Mutating an antibody Fv against a Bacteroidales HEAT repeat domain-containing protein

Target sequence: MDYSKKLSDLESIVRSCLMTDEDISFCNKLLLMLTMSSGNPEWVENLCIEIIKSQRNIELRGLAITCIGHLARIHGKINHKNVLTALTSVMDNAELSGRAEDAISDIEMFVKK

Starting Fv, with VH and VL each numbered sequentially: VH: QVQLVQSGAEVKKPGSSVKVSCKASGYSFEYRNMHWVRQAPGQGLEWMGWIIPYDDDTQYNEKFKGRVTITADKSTSTAYMELSSLRSEDTAVYYCARSAKYPWYWGQGTTVTVSS VL: DIQMTQSPSSLSASVGDRVTITCKASQNIRTFLAWYQQKPGKAPKSLISSASSLQSGVPSRFSGSGSGTDFTLTISSLQPEDFATYFCQQSKSSPKTFGQGTKVEIK

Predicted structure:
Amino acid sequence: MDYSKKLSDLESIVRSCLMTDEDISFCNKLLLMLTMSSGNPEWVENLCIEIIKSQRNIELRGLAITCIGHLARIHGKINHKNVLTALTSVMDNAELSGRAEDAISDIEMFVKK
Amino acid sequence: QVQLVQSGAEVKKPGSSVKVSCKASGYSFEYRNMHWVRQAPGQGLEWMGWIIPYDDDTQYNEKFKGRVTITADKSTSTAYMELSSLRSEDTAVYYCARSAKYPWYWGQGTTVTVSS
Amino acid sequence: DIQMTQSPSSLSASVGDRVTITCKASQNIRTFLAWYQQKPGKAPKSLISSASSLQSGVPSRFSGSGSGTDFTLTISSLQPEDFATYFCQQSKSSPKTFGQGTKVEIK
Repeated sequence: MDYSKKLSDLESIVRSCLMTDEDISFCNKLLLMLTMSSGNPEWVENLCIEIIKSQRNIELRGLAITCIGHLARIHGKINHKNVLTALTSVMDNAELSGRAEDAISDIEMFVKK
Repeated sequence: QVQLVQSGAEVKKPGSSVKVSCKASGYSFEYRNMHWVRQAPGQGLEWMGWIIPYDDDTQYNEKFKGRVTITADKSTSTAYMELSSLRSEDTAVYYCARSAKYPWYWGQGTTVTVSS
Repeated sequence: DIQMTQSPSSLSASVGDRVTITCKASQNIRTFLAWYQQKPGKAPKSLISSASSLQSGVPSRFSGSGSGTDFTLTISSLQPEDFATYFCQQSKSSPKTFGQGTKVEIK
């Protein structure tokens, strides 16, 4: 049995859940859990970026923004270009821009350029 | 602390253009929207558009129909608003303003007078 | 475009009076509304954001309320420095739009 393929399949299932599942409360809990405890923060960061750019529920998109700030604080590094492109893309959205500003401030405080 | 310092007053003739500058300090200039708003004498405020300096993404108030161009220079933390084909009704105070989670921060204003 | 309508357009009041200014949006803007004070020849000064959040350094006699389409700015006890023009601004969608202003004059 190929364990690398099993892990990739699980990650695909988790991404599909977060991108499509109607239970927003469940999705929020799942995303927070991944952010706080995943051993693969780069994968979680990419997932947050996907959610931010998506047409998902605004509350889940907002949480993904906040989770970017958490990853910056926990790990002290992020993919600057990908993350800042995503955060600036929601600055014209009144529902999300405040959280995006908070996440940028976290990055400025906890991530060395 | 956030500061927005604008260029000085201008007197222009109808049909010409004006370019107003807004130098920002006290925050990460490239990652926040910069808005331009004007106020004609004795009148209310009118939103003209915004730019995100990070990728030069802009949005304009349709009312100005391509007469306004908003740009940014990240190396000097300076935003610019150029208004072309000036008319007497363009006489106003022009403000830059940074949007924020809390209220906007405003520049001091630039008076543009259009007269023949 | 979201139209913002303020009422009244002007009012006269005495020091110590309670002043109430209203702002009505043509569409639901939830709480994405700010209040500004502007004195002649000066840039607008931020008072209230998110309909009710008082800005740092703004006296507690200023308060804001409302959500959806109907919003209120209240000055509980008018002071001499409060004679100015006040206006609301929606930030829900572009173009960002402002109320026409309410001039508060001394009587």

All structures and outcomes here are model predictions, and none comes from an experiment.

The first mutant changes VH R to W at position 32, R to Y at 98 and K to H at 101, plus VL S to W at 91. It scores far below the starting design, which remains the current lead. The complex cannot be modelled reliably. VH K101 in the lead forms a salt bridge with target D102, which a mostly uncharged histidine is unlikely to keep, but the added aromatic bulk could also be responsible.

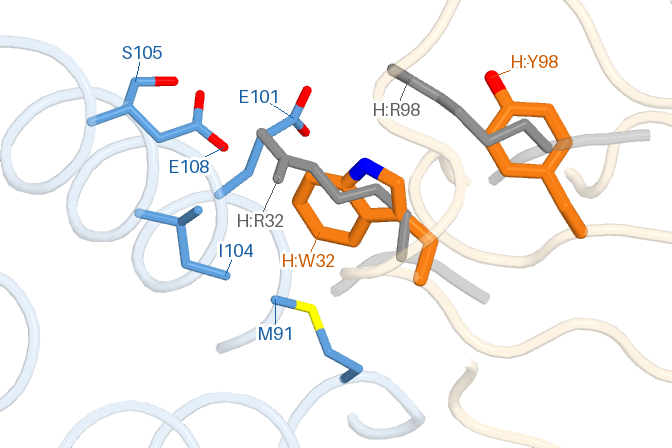
VH R32W and R98Y near target M91, E101, I104 and E108, with old side chains gray, new ones orange and target residues blue. Dashes in these pictures mark polar contacts in a single prediction; the text counts only contacts that most of the models share.

Changing VL F to W at position 32 and K to Q at 92 has a strongly negative predicted effect. In the lead, VL F32 rests against target A94 and E95, which VL K92 only grazes. A larger ring may fit poorly there, though the mutant's placement is too uncertain to tell.

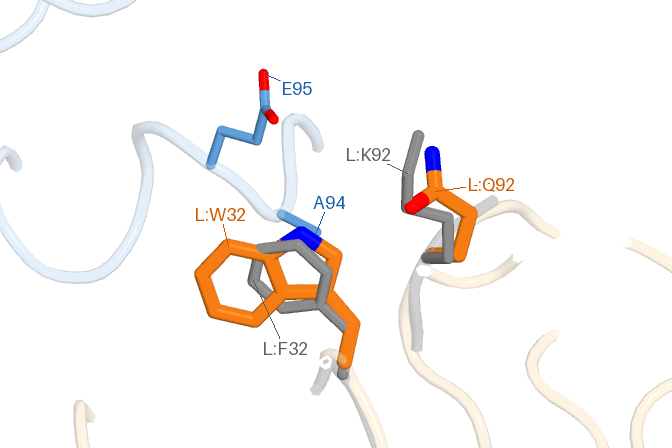
VL F32W and K92Q beside target A94 and E95.

Next come VH R to Y at position 32 and A to S at 100, with VL S to T at 53 and K to R at 92. The set is predicted to be neutral. VH Y32 packs against target M91 and E101, which the arginine only brushes, and VH S100 hydrogen-bonds to E101. The VL contacts are unchanged. Why the added contacts bring no gain is unclear.

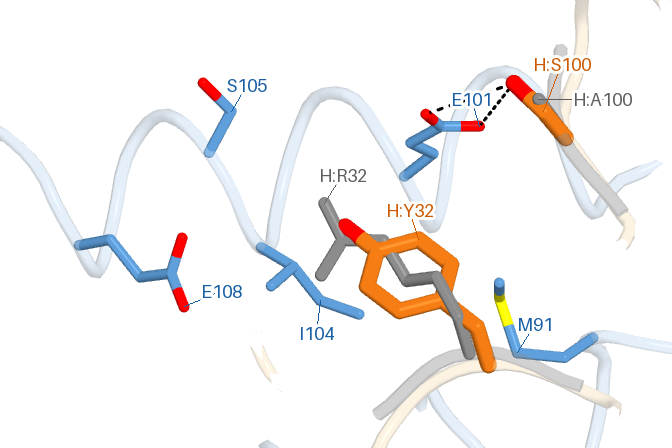
VH R32Y and A100S near target M91 and E101.

A mutant with VH Y to I at position 54 and R to K at 98 scores far below the current lead. It yields no dependable model. VH Y54 in the lead covers target L84, T85 and T88 and hydrogen-bonds to T85 and the K81 backbone. VH R98 has no persistent contact, so losing the ring is the likelier cause.

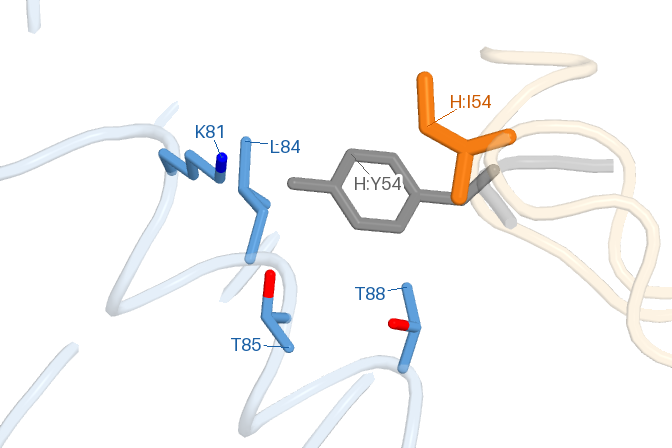
VH Y54I overlaid on the earlier design's pose, with target K81, L84, T85 and T88.

In VH, E to Q at position 30, R to Y at 32, I to N at 52 and Y to F at 54 are together predicted to be beneficial. This becomes the current lead. VH F54 keeps the tyrosine's packing without its hydrogen bonds, suggesting that the ring matters more than the hydroxyl. VH N52 trades packing for a hydrogen bond to target T88, which VH Q30 just reaches. VH Y32 lies against target M91 and E101 and hydrogen-bonds to E101. Elsewhere, VH H35 and S99 gain hydrogen bonds to target D92 as VH W50 loses its packing there.

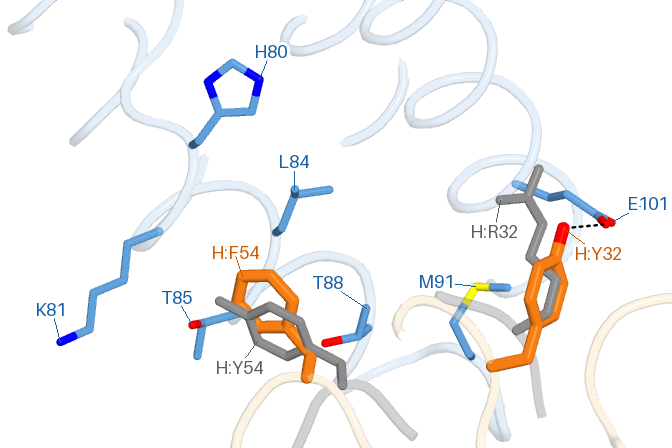
VH Y54F and R32Y with target L84, T85, T88, M91 and E101.

The next mutant takes VH A to S at position 100 and W to F at 104, and VL R to K at 30 and S to Y at 91. The predicted effect is positive, and all four carry forward. VL Y91 packs against target A94, where serine hardly reaches, and VL K30 preserves the salt bridge to target E95. VH S100 stays peripheral, and position 104 has no lasting contact before or after. Covering the small, nonpolar A94 may explain the gain, although that mutation is not isolated.

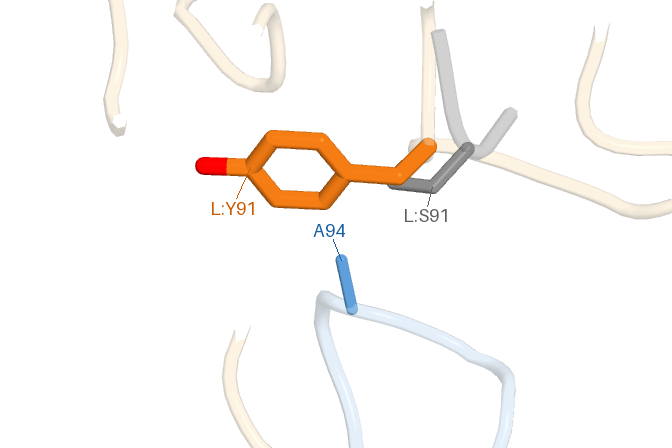
VL S91Y beside target A94.

With VH N to P at position 52 and VL S to T at 94, the design scores far below the current lead. Proline cannot donate the hydrogen bond to target T88 and offers no packing in its place; it may also distort CDR-H2. VL T94 loses the serine's faint contact with target D92.

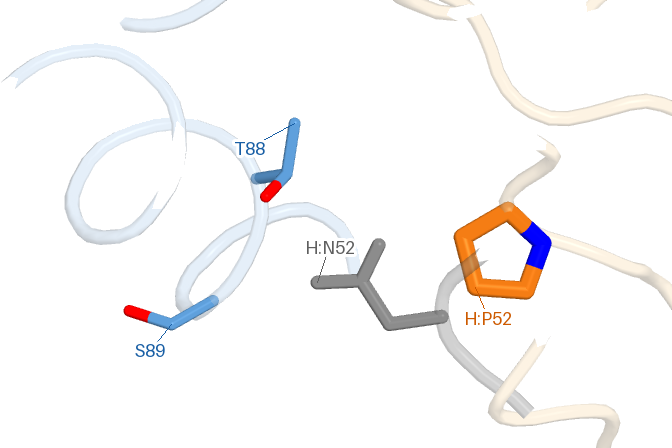
VH N52P near target T88 and S89.

Combining VH N to I at position 52, F to L at 54 and D to T at 55 with VL Y to N at 91 is predicted to be deleterious. VH L54 retains packing on target L84 but not T85 or T88, and VL N91 only skims target A94. VH I52 reverts to packing against T88, while VH T55 shifts its slight contact from T85 to T88. Losing both rings plausibly outweighs a regained salt bridge between VH K101 and target D102.

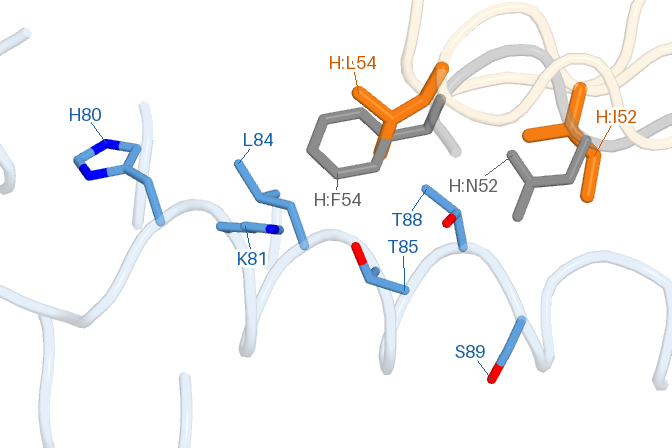
VH F54L and N52I with target L84, T85 and T88.

VH N to L at position 33, S to E at 99 and K to R at 101, with VL S to T at 53, score level with the current lead. VH L33 gives up a hydrogen bond to target D92 but adds packing on M91. VH R101 reaches target G98 and the D102 carboxylate, while VL T53 stays clear of the target. VH E99 replaces a hydrogen bond to D92 with a nearby negative charge, and that repulsion may cancel the gains.

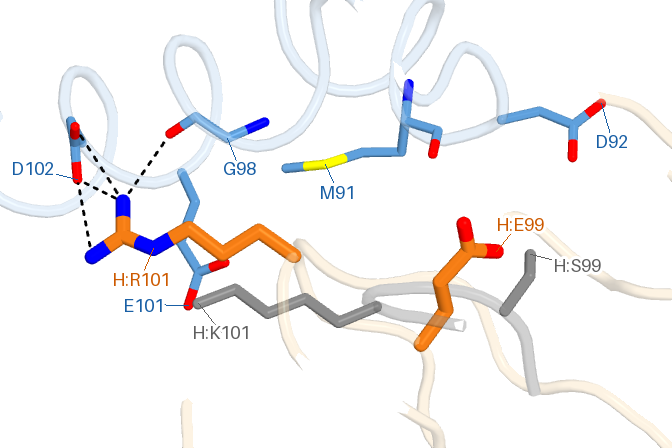
VH K101R and S99E with target D92, G98, E101 and D102.

For VH N to Y at position 33, F to Q at 54 and K to Y at 101, plus VL K to H at 92, the predicted effect is strongly negative. No trustworthy complex emerges. The mutations remove the ring over target L84, the asparagine bonded to target D92 and the lysine paired with target E95, so the cause cannot be singled out.

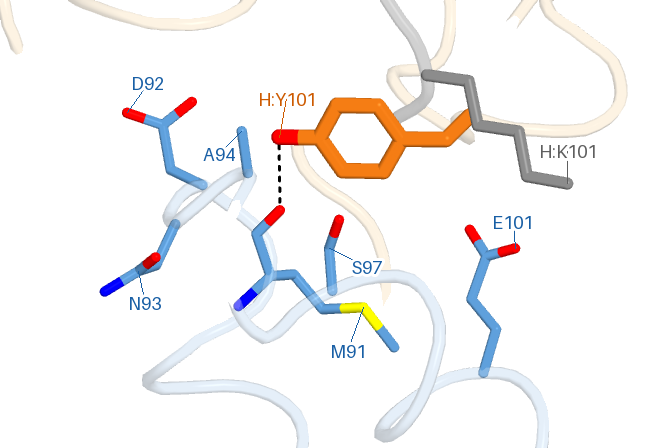
VH K101Y near target M91, D92, A94, S97 and E101.

Changing VH H to Y at position 35 and VL K to N at 96 is predicted to be neutral. VH Y35 keeps the hydrogen bond to target D92 and adds packing, while VL N96 loses the lysine's packing and backbone hydrogen bond there. The two may offset each other.

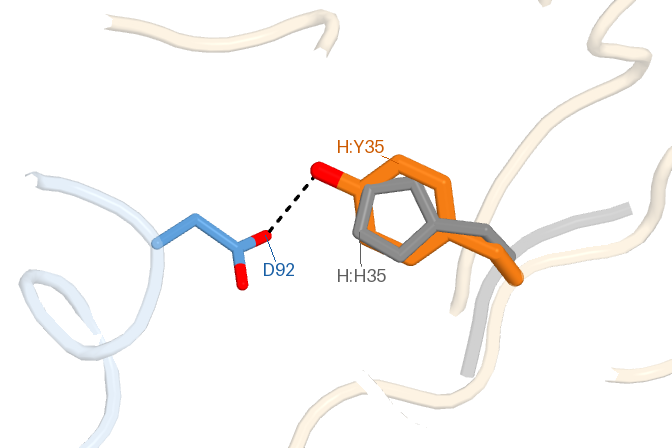
VH H35Y beside target D92.

Another mutant carries VH Q to D at position 30, Y to W at 31 and S to T at 100, with VL F to L at 32. It scores far below the current lead. Its position on the target is unresolved. In the lead, VH Y31 fits against target L84, T88 and I104, and VL F32 against A94 and E95, so resizing either side chain could be costly.

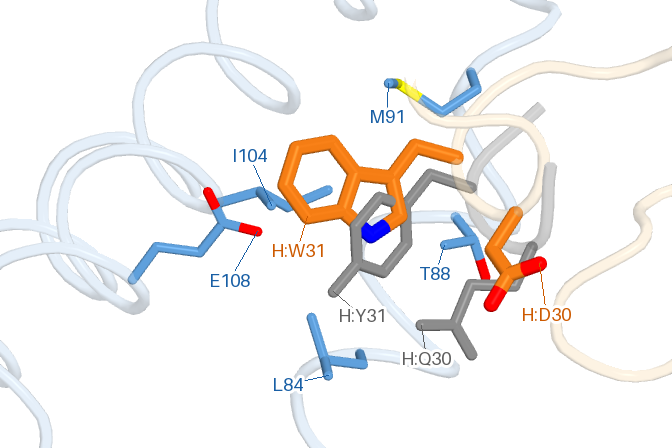
VH Y31W and Q30D near target L84, T88, I104 and E108.

The pair VH H to S at position 35 and VL F to V at 32 has a negative predicted effect. VH S35 falls short of target D92, and VH N33 and S99 lose their hydrogen bonds to it too. VL V32 still packs against target A94 but no longer E95. Both side chains appear too short.

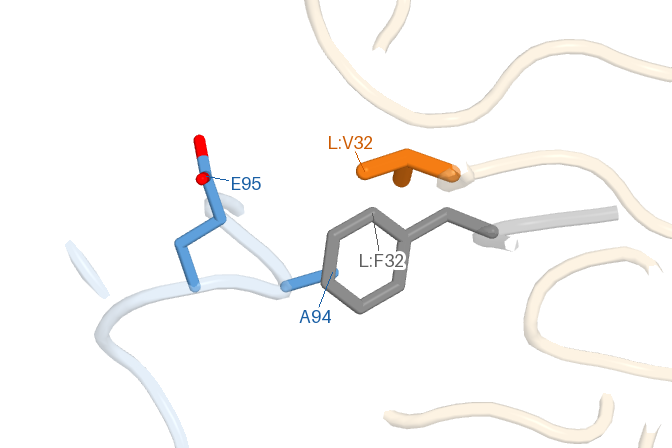
VL F32V beside target A94 and E95.

VL Y to P at position 91 and S to H at 94 are predicted to be deleterious. VL H94 gains packing on target D92, but VL P91 only brushes A94. As with asparagine at 91, the result fits a benefit from the tyrosine ring.

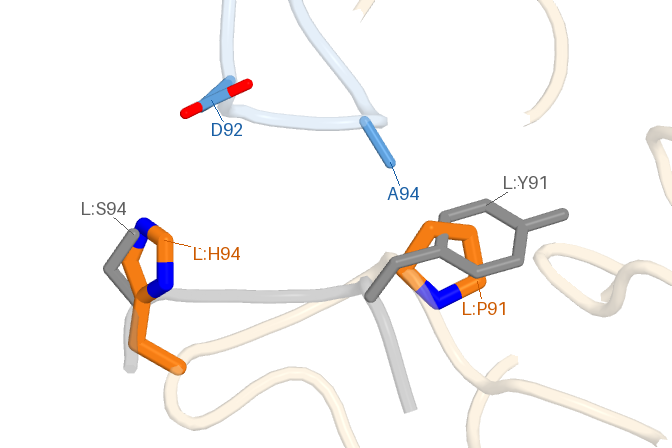
VL Y91P and S94H with target D92 and A94.

With VH N to L at position 33 and D to T at 55, the mutant scores above the current lead and replaces it. VH L33 packs against target M91 and D92, and VH T55 lightly touches target T85, T88 and S89. VH W50 now hydrogen-bonds to D92 while VH H35 and S99 cease to. VH N52 adds a bond to the T88 backbone, and VH Y32 loses its bond to target E101. Leucine plausibly suits the nonpolar M91, and its earlier neutral showing may reflect the accompanying VH E99.

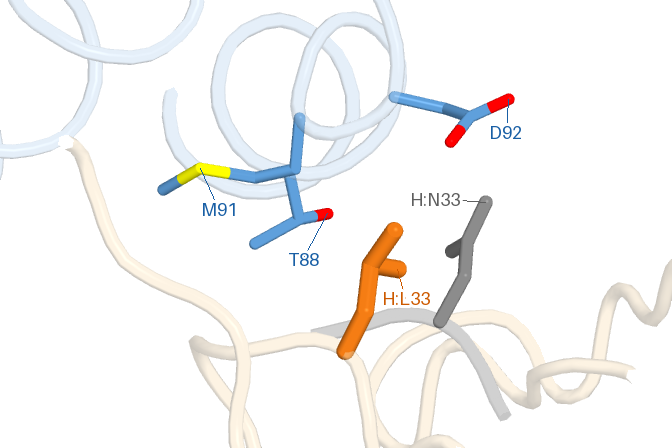
VH N33L with target T88, M91 and D92.

This last mutant is the best overall, scoring far above the start with a confidently predicted interface. It carries VH Q30, Y32, L33, N52, F54, T55, S100 and F104, and VL K30 and Y91.

Final sequence: VH: QVQLVQSGAEVKKPGSSVKVSCKASGYSFQYYLMHWVRQAPGQGLEWMGWINPFTDDTQYNEKFKGRVTITADKSTSTAYMELSSLRSEDTAVYYCARSSKYPFYWGQGTTVTVSS VL: DIQMTQSPSSLSASVGDRVTITCKASQNIKTFLAWYQQKPGKAPKSLISSASSLQSGVPSRFSGSGSGTDFTLTISSLQPEDFATYFCQQYKSSPKTFGQGTKVEIK

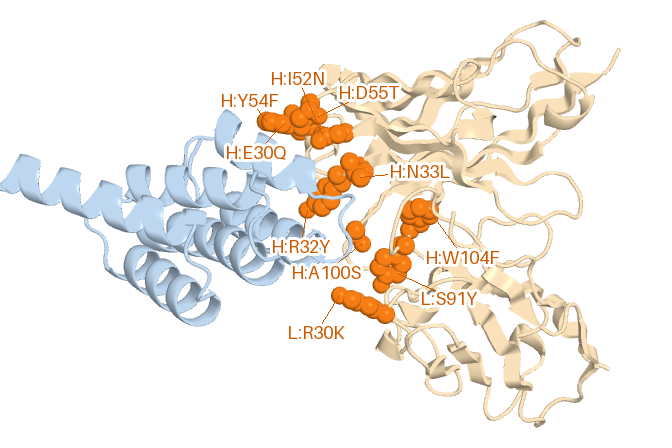
The final complex, target pale blue and Fv pale orange, with side chains that differ from the start as orange spheres.

The predictions favor aromatic rings at VH 31 and 54 over the target's helical patch of L84, T85, T88 and I104, with VH N52 hydrogen-bonding to T88. Target M91 suits VH Y32 and L33, and the A94 loop suits VL F32 and Y91. The target's acids call for donors or positive charges: VH W50, VL S94 and VL K96 at D92, VL K30 at E95, VH R98 at E101, VH K101 at D102 and VH S28 at E108.

The predictions argue against non-aromatic residues at VH 54, proline at VH 52, rings at VH 101, resizing VH Y31 or VL F32, giving up VL Y91 and, more tentatively, an acid beside target D92. Every mutant combines several mutations, so each of these preferences is an inference.